# Side-chain swaps in a minibinder against a phosphatase BRCT domain

The target was the BRCT domain of human RNA polymerase II subunit A C-terminal domain phosphatase: LKSKVLADVAIIFSGLHPTNFPIEKTREHYHATALGAKILTRLVLSPDAPDRATHLIAARAGTEKVLQAQECGHLHVVNPDWLWSCLERWDKVEEQLFPL

The starting design was a 93-residue minibinder: SRFERRVAELVALASRYRGRPLTPFEVDEVRAQARRVWGGRSDAEWERIHRALVRFIDEARRDPDHEAVGKRVARETGVPFGRLLMLFFLVEP

In silico complex, binder last:
């Protein structure tokens, strides 16, 4: 186990990868996992669900996932530089610095 | 441009270590990470990072504890571990 930096983080991605590209082969999956995050394949918005998302990392505004997440109110919606900044600093950085 | 030259160097390095050409998607990934690593950095800093990366890869091929290798290389070269790891994945996933 390389890190606990993102141990309480559950990430879903939007718009970062070609359709049907295997998520487990992506650089985003590798590095998020190395920082301790869980990677989700479904957007689960219920705050009480054990598999709920905490962060949506999105390439652009306006996708269905982004619109759903923005209405949710308890989910962080960040551009991908949030992940890379966490990695470069080896520390969790403030989400509000990385808006869509 | 200097940036595109550095991208080409990383693509060539990754292709050499993987033993195959990179796909267009993989090239796009290299470009994205090169932009993060090189944003505003000098040629001298790039050379230091490049040498650290090559050292990391070569030592990791002889030592399965890649995290320990990478952290030691980062400490000795002054290149942050996260930056080395970003580049390492592009070359040796």
């Amino acid at each position: 186990l390389k890190s606990k930096v993102l141990a309480d983080v559950a990430i879903i991605f939007s718009g970062l990868h070609p359709t049907n590209f295997p998520i487990e082969k992506t650089r985003e999956h590798y590095h998020a996992t190395a920082l301790g995050a869980k990677i989700l394949t479904r957007l689960v918005l219920s705050p009480d669900a054990p598999d709920r998302a905490t962060h949506l990392i999105a390439a652009r505004a306006g996708t269905e996932k982004v619109l759903q997440a923005q209405e949710c109110g308890h989910l962080h919606v960040v551009n991908p530089d949030w992940l890379w900044s966490c990695l470069e600093r080896w520390d969790k950085v403030e989400e509000q610095l990385f808006p869509l | 441009s200097r940036f595109e030259r550095r991208v080409a160097e990383l693509v060539a390095l990754a292709s050499r270590y993987r033993g195959r050409p990179l796909t267009p998607f993989e090239v796009d990934e290299v470009r994205a990470q090169a932009r993060r690593v090189w944003g505003g950095r000098s040629d001298a800093e790039w050379e230091r990072i490049h040498r650290a990366l090559v050292r990391f890869i070569d030592e990791a091929r002889r030592d399965p504890d890649h995290e320990a290798v990478g952290k030691r290389v980062a400490r000795e070269t002054g290149v942050p571990f996260g930056r080395l790891l970003m580049l390492f994945f592009l070359v040796e996933p």

The site included a stretch of the target running from Phe21 in a loop to Arg27 and Tyr30 in a helix. It also took in the helical residues Asp81, Trp84, Leu87 and Glu88, and Trp90 in the following loop. The binder met this mix of hydrophobic and charged side chains mainly with helices 2 and 5. All structures and effects on binding described here were computed, reflecting a model's judgment of the interface, and none was measured.

Variant 1. Glu67Tyr, in binder helix 4, replaced a glutamate that only grazed target Leu1 and Lys2. The result was a predicted loss against the starting design, which remained the parent sequence. The variant could not be placed confidently on the target, so the cause was unclear.

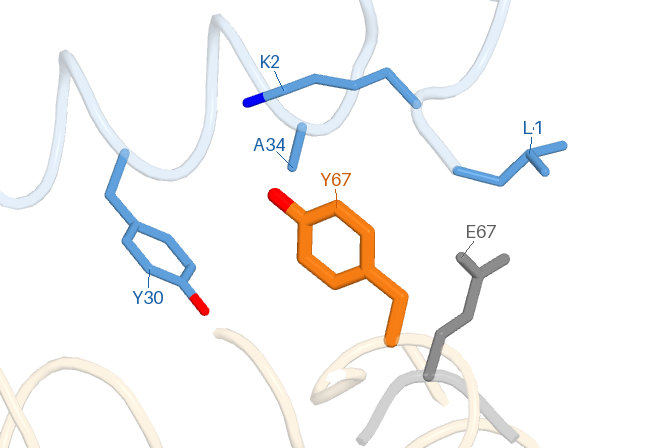
Glu67Tyr with target Leu1, Lys2, Tyr30 and Ala34, showing the old side chain in gray, the new one in orange and target residues in blue. Each close-up shows one of several predicted models, with close polar atoms joined by dashes; the discussion ignores those that don't recur across predictions.

Variant 2. Pro80Tyr changed a loop residue just before binder helix 5 that lightly brushed target Glu88. A loss was predicted, and no reliable binding arrangement emerged. Proline restricts the backbone, so it may have helped position the helix despite making little contact itself.

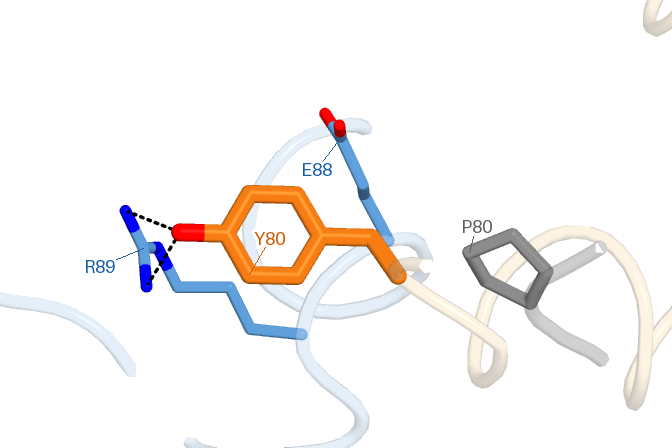
Pro80Tyr with target Glu88 and Arg89.

Variant 3. Phe25Ile, in binder helix 2, removed a ring that rested against target Phe21. This brought a predicted loss. Isoleucine found no lasting contact, and the salt bridge from binder Glu29 to target Arg27 disappeared, although binder Arg41 gained one to target Glu88. The shorter, branched side chain probably could not reach the target loop.

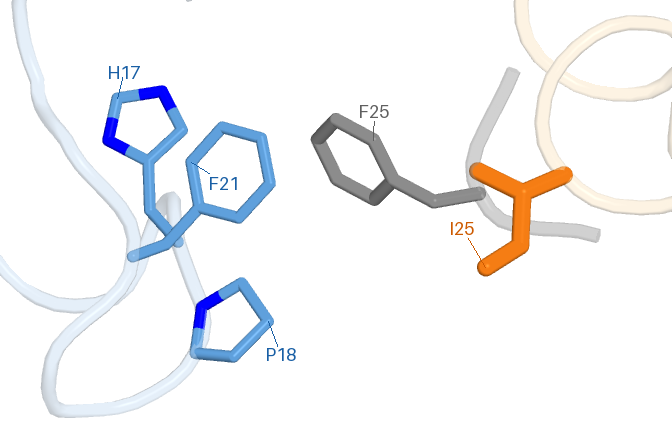
Phe25Ile with target His17, Pro18 and Phe21.

Variant 4. Met86Trp put a bulky ring in binder helix 5, where methionine had nestled against target Leu87 and Glu88. The predicted loss was large, and the binder's placement became uncertain. Rigid tryptophan may have been unable to fit where a flexible chain could.

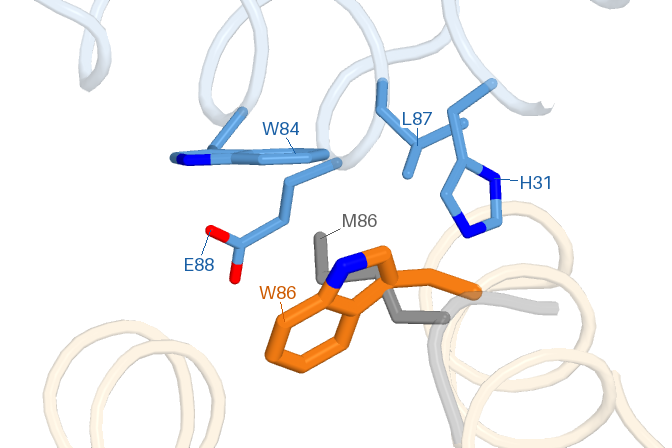
Met86Trp with target His31, Trp84, Leu87 and Glu88.

Variant 5. Met86Ser exchanged the same methionine, beside target Leu87 and Glu88, for a small polar residue. It too gave a large predicted loss, with no trustworthy model of the complex. Together, the swaps suggested that this position needed nonpolar bulk of a particular size and shape.

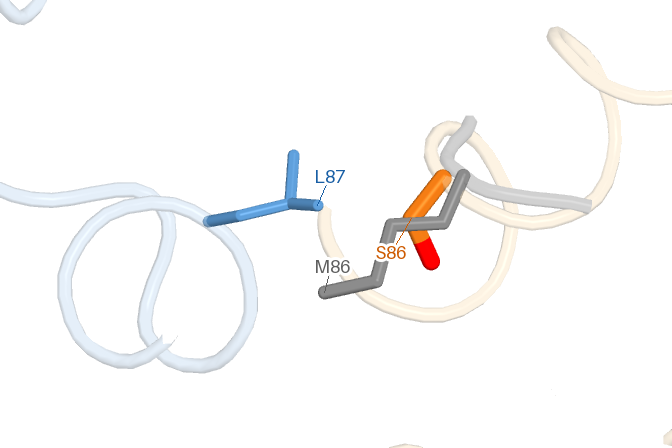
Met86Ser with target Leu87, the old binder superimposed on the new pose.

Variant 6. Leu85Ile altered a binder helix 5 residue lying against target Tyr30 and Trp90. A predicted loss followed, and the binding geometry was left in doubt. Isoleucine branches closer to the backbone than leucine, which may have disturbed the helix or its fit against those rings.

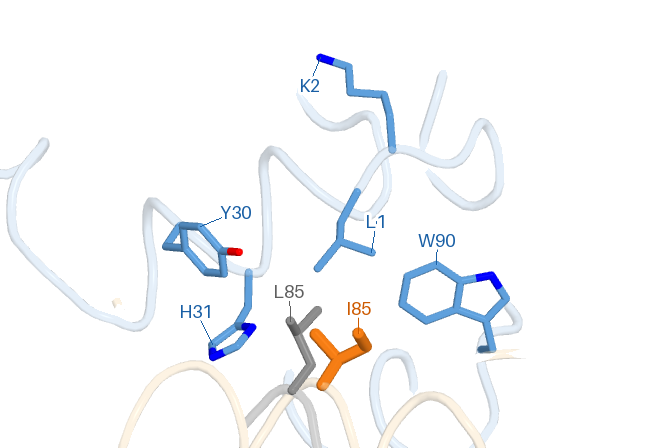
Leu85Ile with target Leu1, Lys2, Tyr30, His31 and Trp90.

Variant 7. Phe89Val shortened a binder helix 5 side chain that touched target Thr26, Arg27 and Tyr30. Predicted binding was essentially unchanged, and the starting design stayed the parent sequence. Valine met target Arg27, Tyr30 and His31, while binder Gln33 gained contact with target Trp84 and binder Arg36 lost its salt bridge to target Asp81. A smaller nonpolar group apparently sufficed, perhaps because the surrounding shifts balanced out.

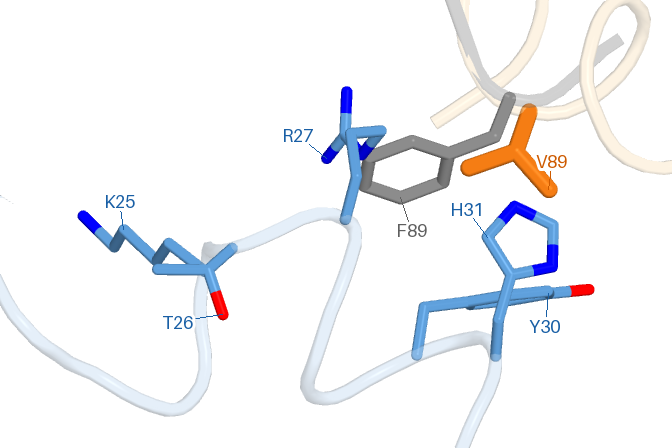
Phe89Val with target Lys25, Thr26, Arg27, Tyr30 and His31.

Variant 8. Phe89Tyr added a hydroxyl to that same ring beside target Thr26, Arg27 and Tyr30. It produced a predicted gain and became part of the parent sequence. Tyrosine lay against target Arg27, Tyr30 and His31, and binder Phe25 and Glu29 now reached target Thr26. Glu29 also traded its salt bridge with target Arg27 for a hydrogen bond to that residue's backbone, while binder Leu85 left target Tyr30. A ring with a polar tip may have suited this partly polar patch and seated helix 2 better.

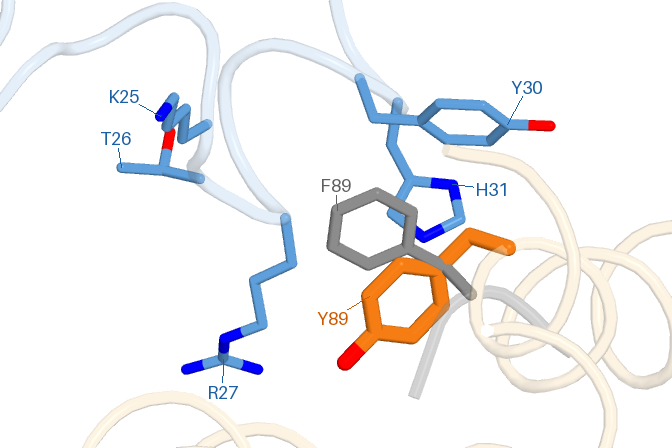
Phe89Tyr with target Lys25, Thr26, Arg27, Tyr30 and His31.

Variant 9. Tyr89Ser kept a hydroxyl but removed the ring that contacted target Arg27, Tyr30 and His31. The outcome was a large predicted loss. Serine hydrogen-bonded to target Arg27 and His31 and still touched Tyr30, but binder helix 2 lost its contacts with target Thr26. Since valine had been tolerated, nonpolar bulk seemed to matter more here than added hydrogen bonds.

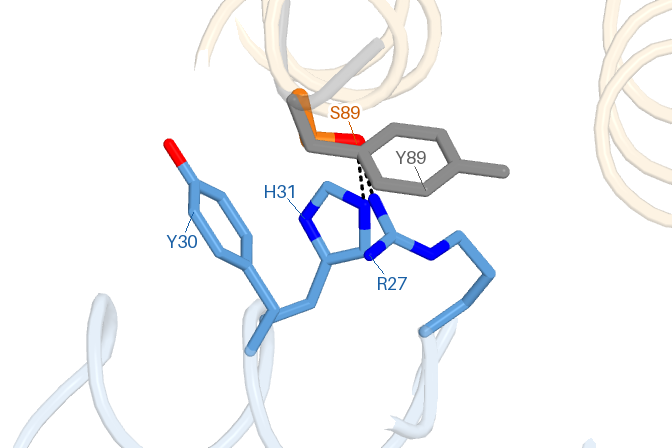
Tyr89Ser with target Arg27, Tyr30 and His31.

Variant 10. Phe25Trp enlarged the binder ring that sat against target Phe21 and Thr26. The prediction stayed about level, so the swap was not kept. Tryptophan covered target His17, Pro18 and Phe21, while binder helix 5 gained contact with target Tyr30 and lost some with Trp84 and Leu87. Set beside the isoleucine result, this suggested that either aromatic residue had enough reach.

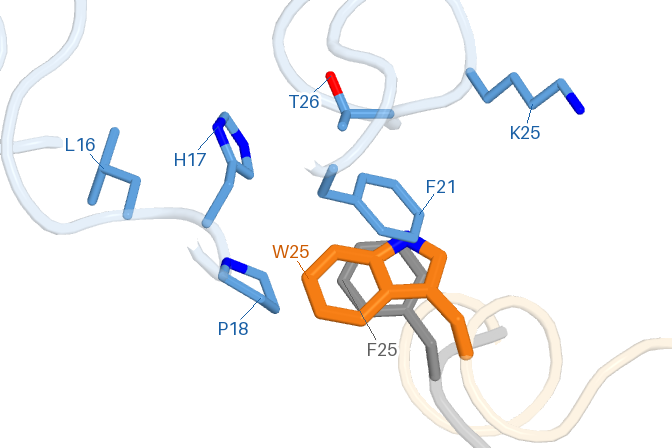
Phe25Trp with target residues including His17, Pro18, Phe21 and Thr26.

Variant 11. Lys71Arg preserved a positive charge in binder helix 4, at the fringe of target Trp90. A slight predicted gain carried it into the parent sequence. Arginine also only skimmed Trp90. Elsewhere, binder Tyr89 gained a hydrogen bond to the backbone of target Arg27, and binder Leu85 left target Leu87. The local contacts did not explain the gain.

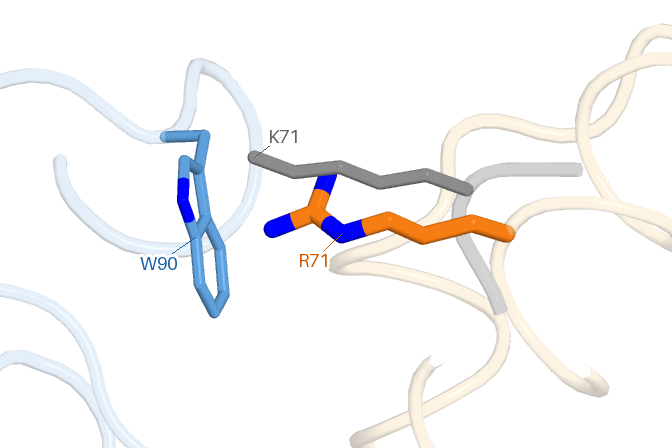
Lys71Arg with target Trp90.

Variant 12. Glu67Tyr was applied to the updated parent sequence, in which the glutamate leaned on target Leu1. This time the predicted loss was large. Tyrosine touched target Ala34 instead, and binder Phe25, Gln33 and Leu85 lost contact with target Thr26, Trp84 and Leu1, respectively. The ring may have shifted the binder at a cost that new contacts between binder Tyr89 and target Thr26 could not repay.

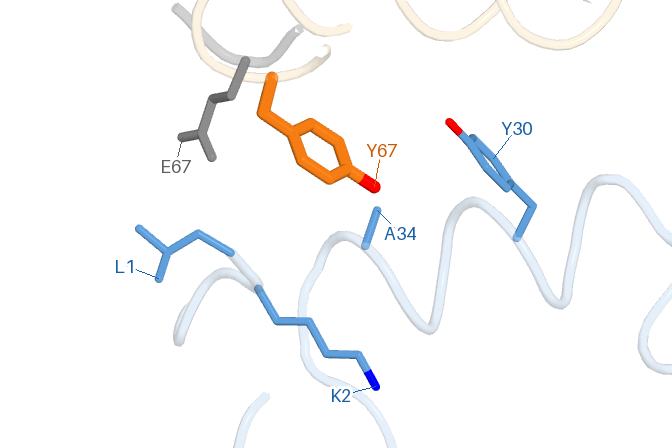
Glu67Tyr with target Leu1, Lys2, Tyr30 and Ala34.

Variant 13. Arg36Tyr replaced a binder helix 2 arginine that formed a salt bridge with target Asp81 and touched Trp84, but also lay near the positive charge of target Arg27. A gain was predicted, and this variant became the parent sequence. Tyrosine fitted against target Asp81, Trp84 and Glu88, hydrogen-bonding to Glu88 and the backbone of Ser85. Binder Pro80 and Phe81 settled onto target Glu88 and Leu1, respectively, though binder Tyr89 lost its hydrogen bond to the target backbone. Reduced charge repulsion, ring packing and the new hydrogen bonds may all have contributed.

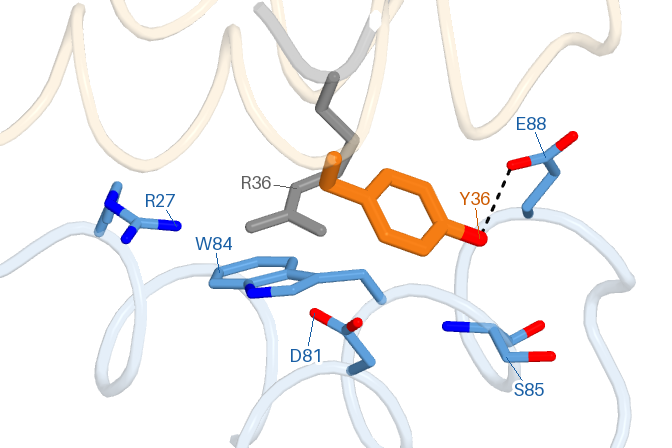
Arg36Tyr with target Arg27, Asp81, Trp84, Ser85 and Glu88.

Variant 14. Arg71Lys restored lysine where the binder's arginine made only glancing contact with target Trp90. The reversal caused a large predicted loss. Lysine was similarly peripheral, but binder Tyr36 and Pro80 both lost hold of target Glu88, while some new contacts formed elsewhere. Arginine may have supported the interface indirectly, although its own contacts did not explain why this effect so exceeded the earlier gain.

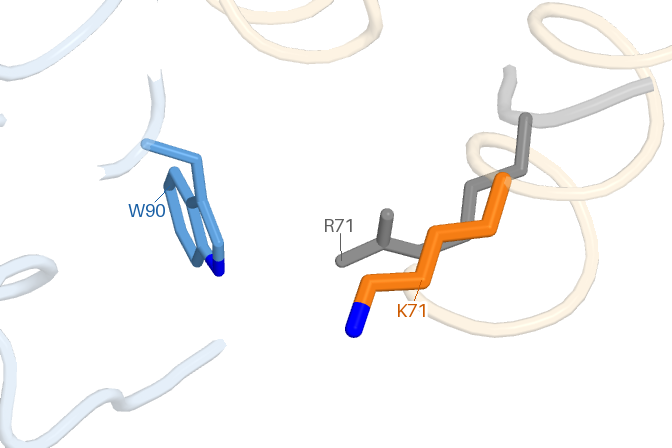
Arg71Lys with target Trp90.

Variant 15. Phe81Tyr added a hydroxyl to a binder helix 5 ring resting on target Leu1 and Trp90. A large loss was predicted. The binder adopted a different pose, in which the tyrosine kept target Trp90, left Leu1 and formed a backbone-to-backbone hydrogen bond with Glu88. The original nonpolar patch probably accommodated the hydroxyl poorly.

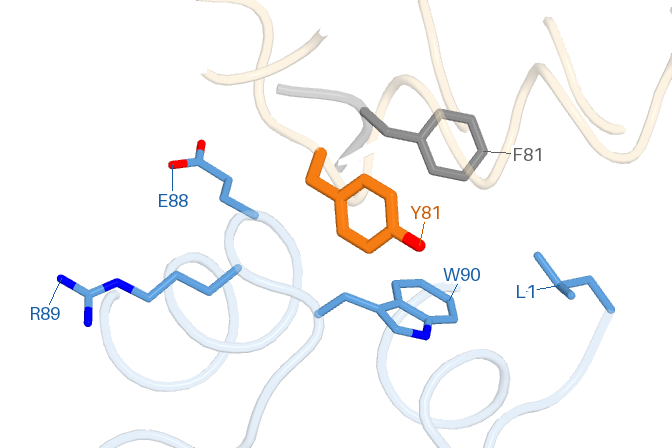
Phe81Tyr with target Leu1, Glu88, Arg89 and Trp90.

Variant 16. Met86Ser removed a binder methionine that now contacted target Trp84 as well as Leu87 and Glu88. Again there was a large predicted loss and no dependable placement. The improvements elsewhere apparently could not replace this packing.

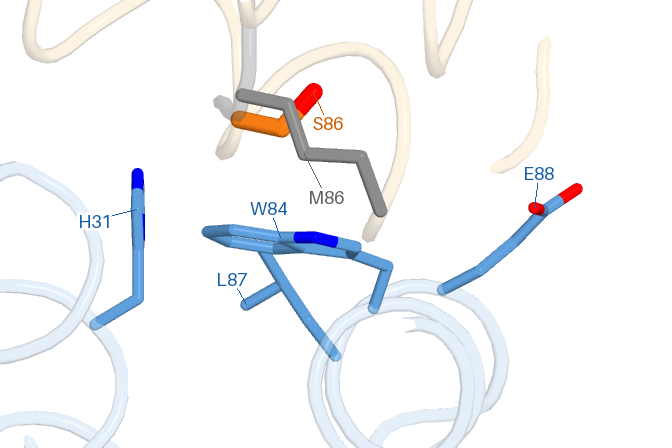
Met86Ser with target His31, Trp84, Leu87 and Glu88.

The best design was variant 13, combining Arg36Tyr, Lys71Arg and Phe89Tyr, with a confidently modelled interface and a large predicted gain over the start: SRFERRVAELVALASRYRGRPLTPFEVDEVRAQARYVWGGRSDAEWERIHRALVRFIDEARRDPDHEAVGRRVARETGVPFGRLLMLFYLVEP

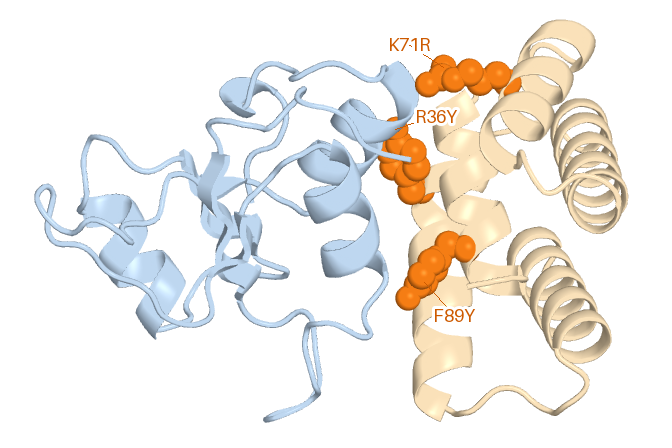
The whole final complex, with the target in pale blue, the binder in pale orange and side chains that differ from the start as orange spheres.

Against this target, the predictions favored a closely fitted, largely nonpolar face on binder helix 5. Phe81 and Leu85 covered target Leu1 and Trp90, while flexible Met86 lay against target Trp84, Leu87 and Glu88. Binder position 89 needed some nonpolar bulk against target Arg27, Tyr30 and His31, with tyrosine the best residue tried.

On binder helix 2, the predictions favored an aromatic residue at 25 beside target Phe21, and tyrosine at 36 for packing and hydrogen bonding around target Trp84 and Glu88. Binder Glu29 and Gln33 hydrogen-bonded to target Arg27, and binder Arg35 paired with target Asp81, though no swap tested these. At the binder's edges, arginine was preferred to lysine at 71, and tyrosine was disfavored at 67 and 80. The other changes to avoid, by prediction, were isoleucine at 25 or 85, serine at 86 or 89, tryptophan at 86 and an added hydroxyl at 81.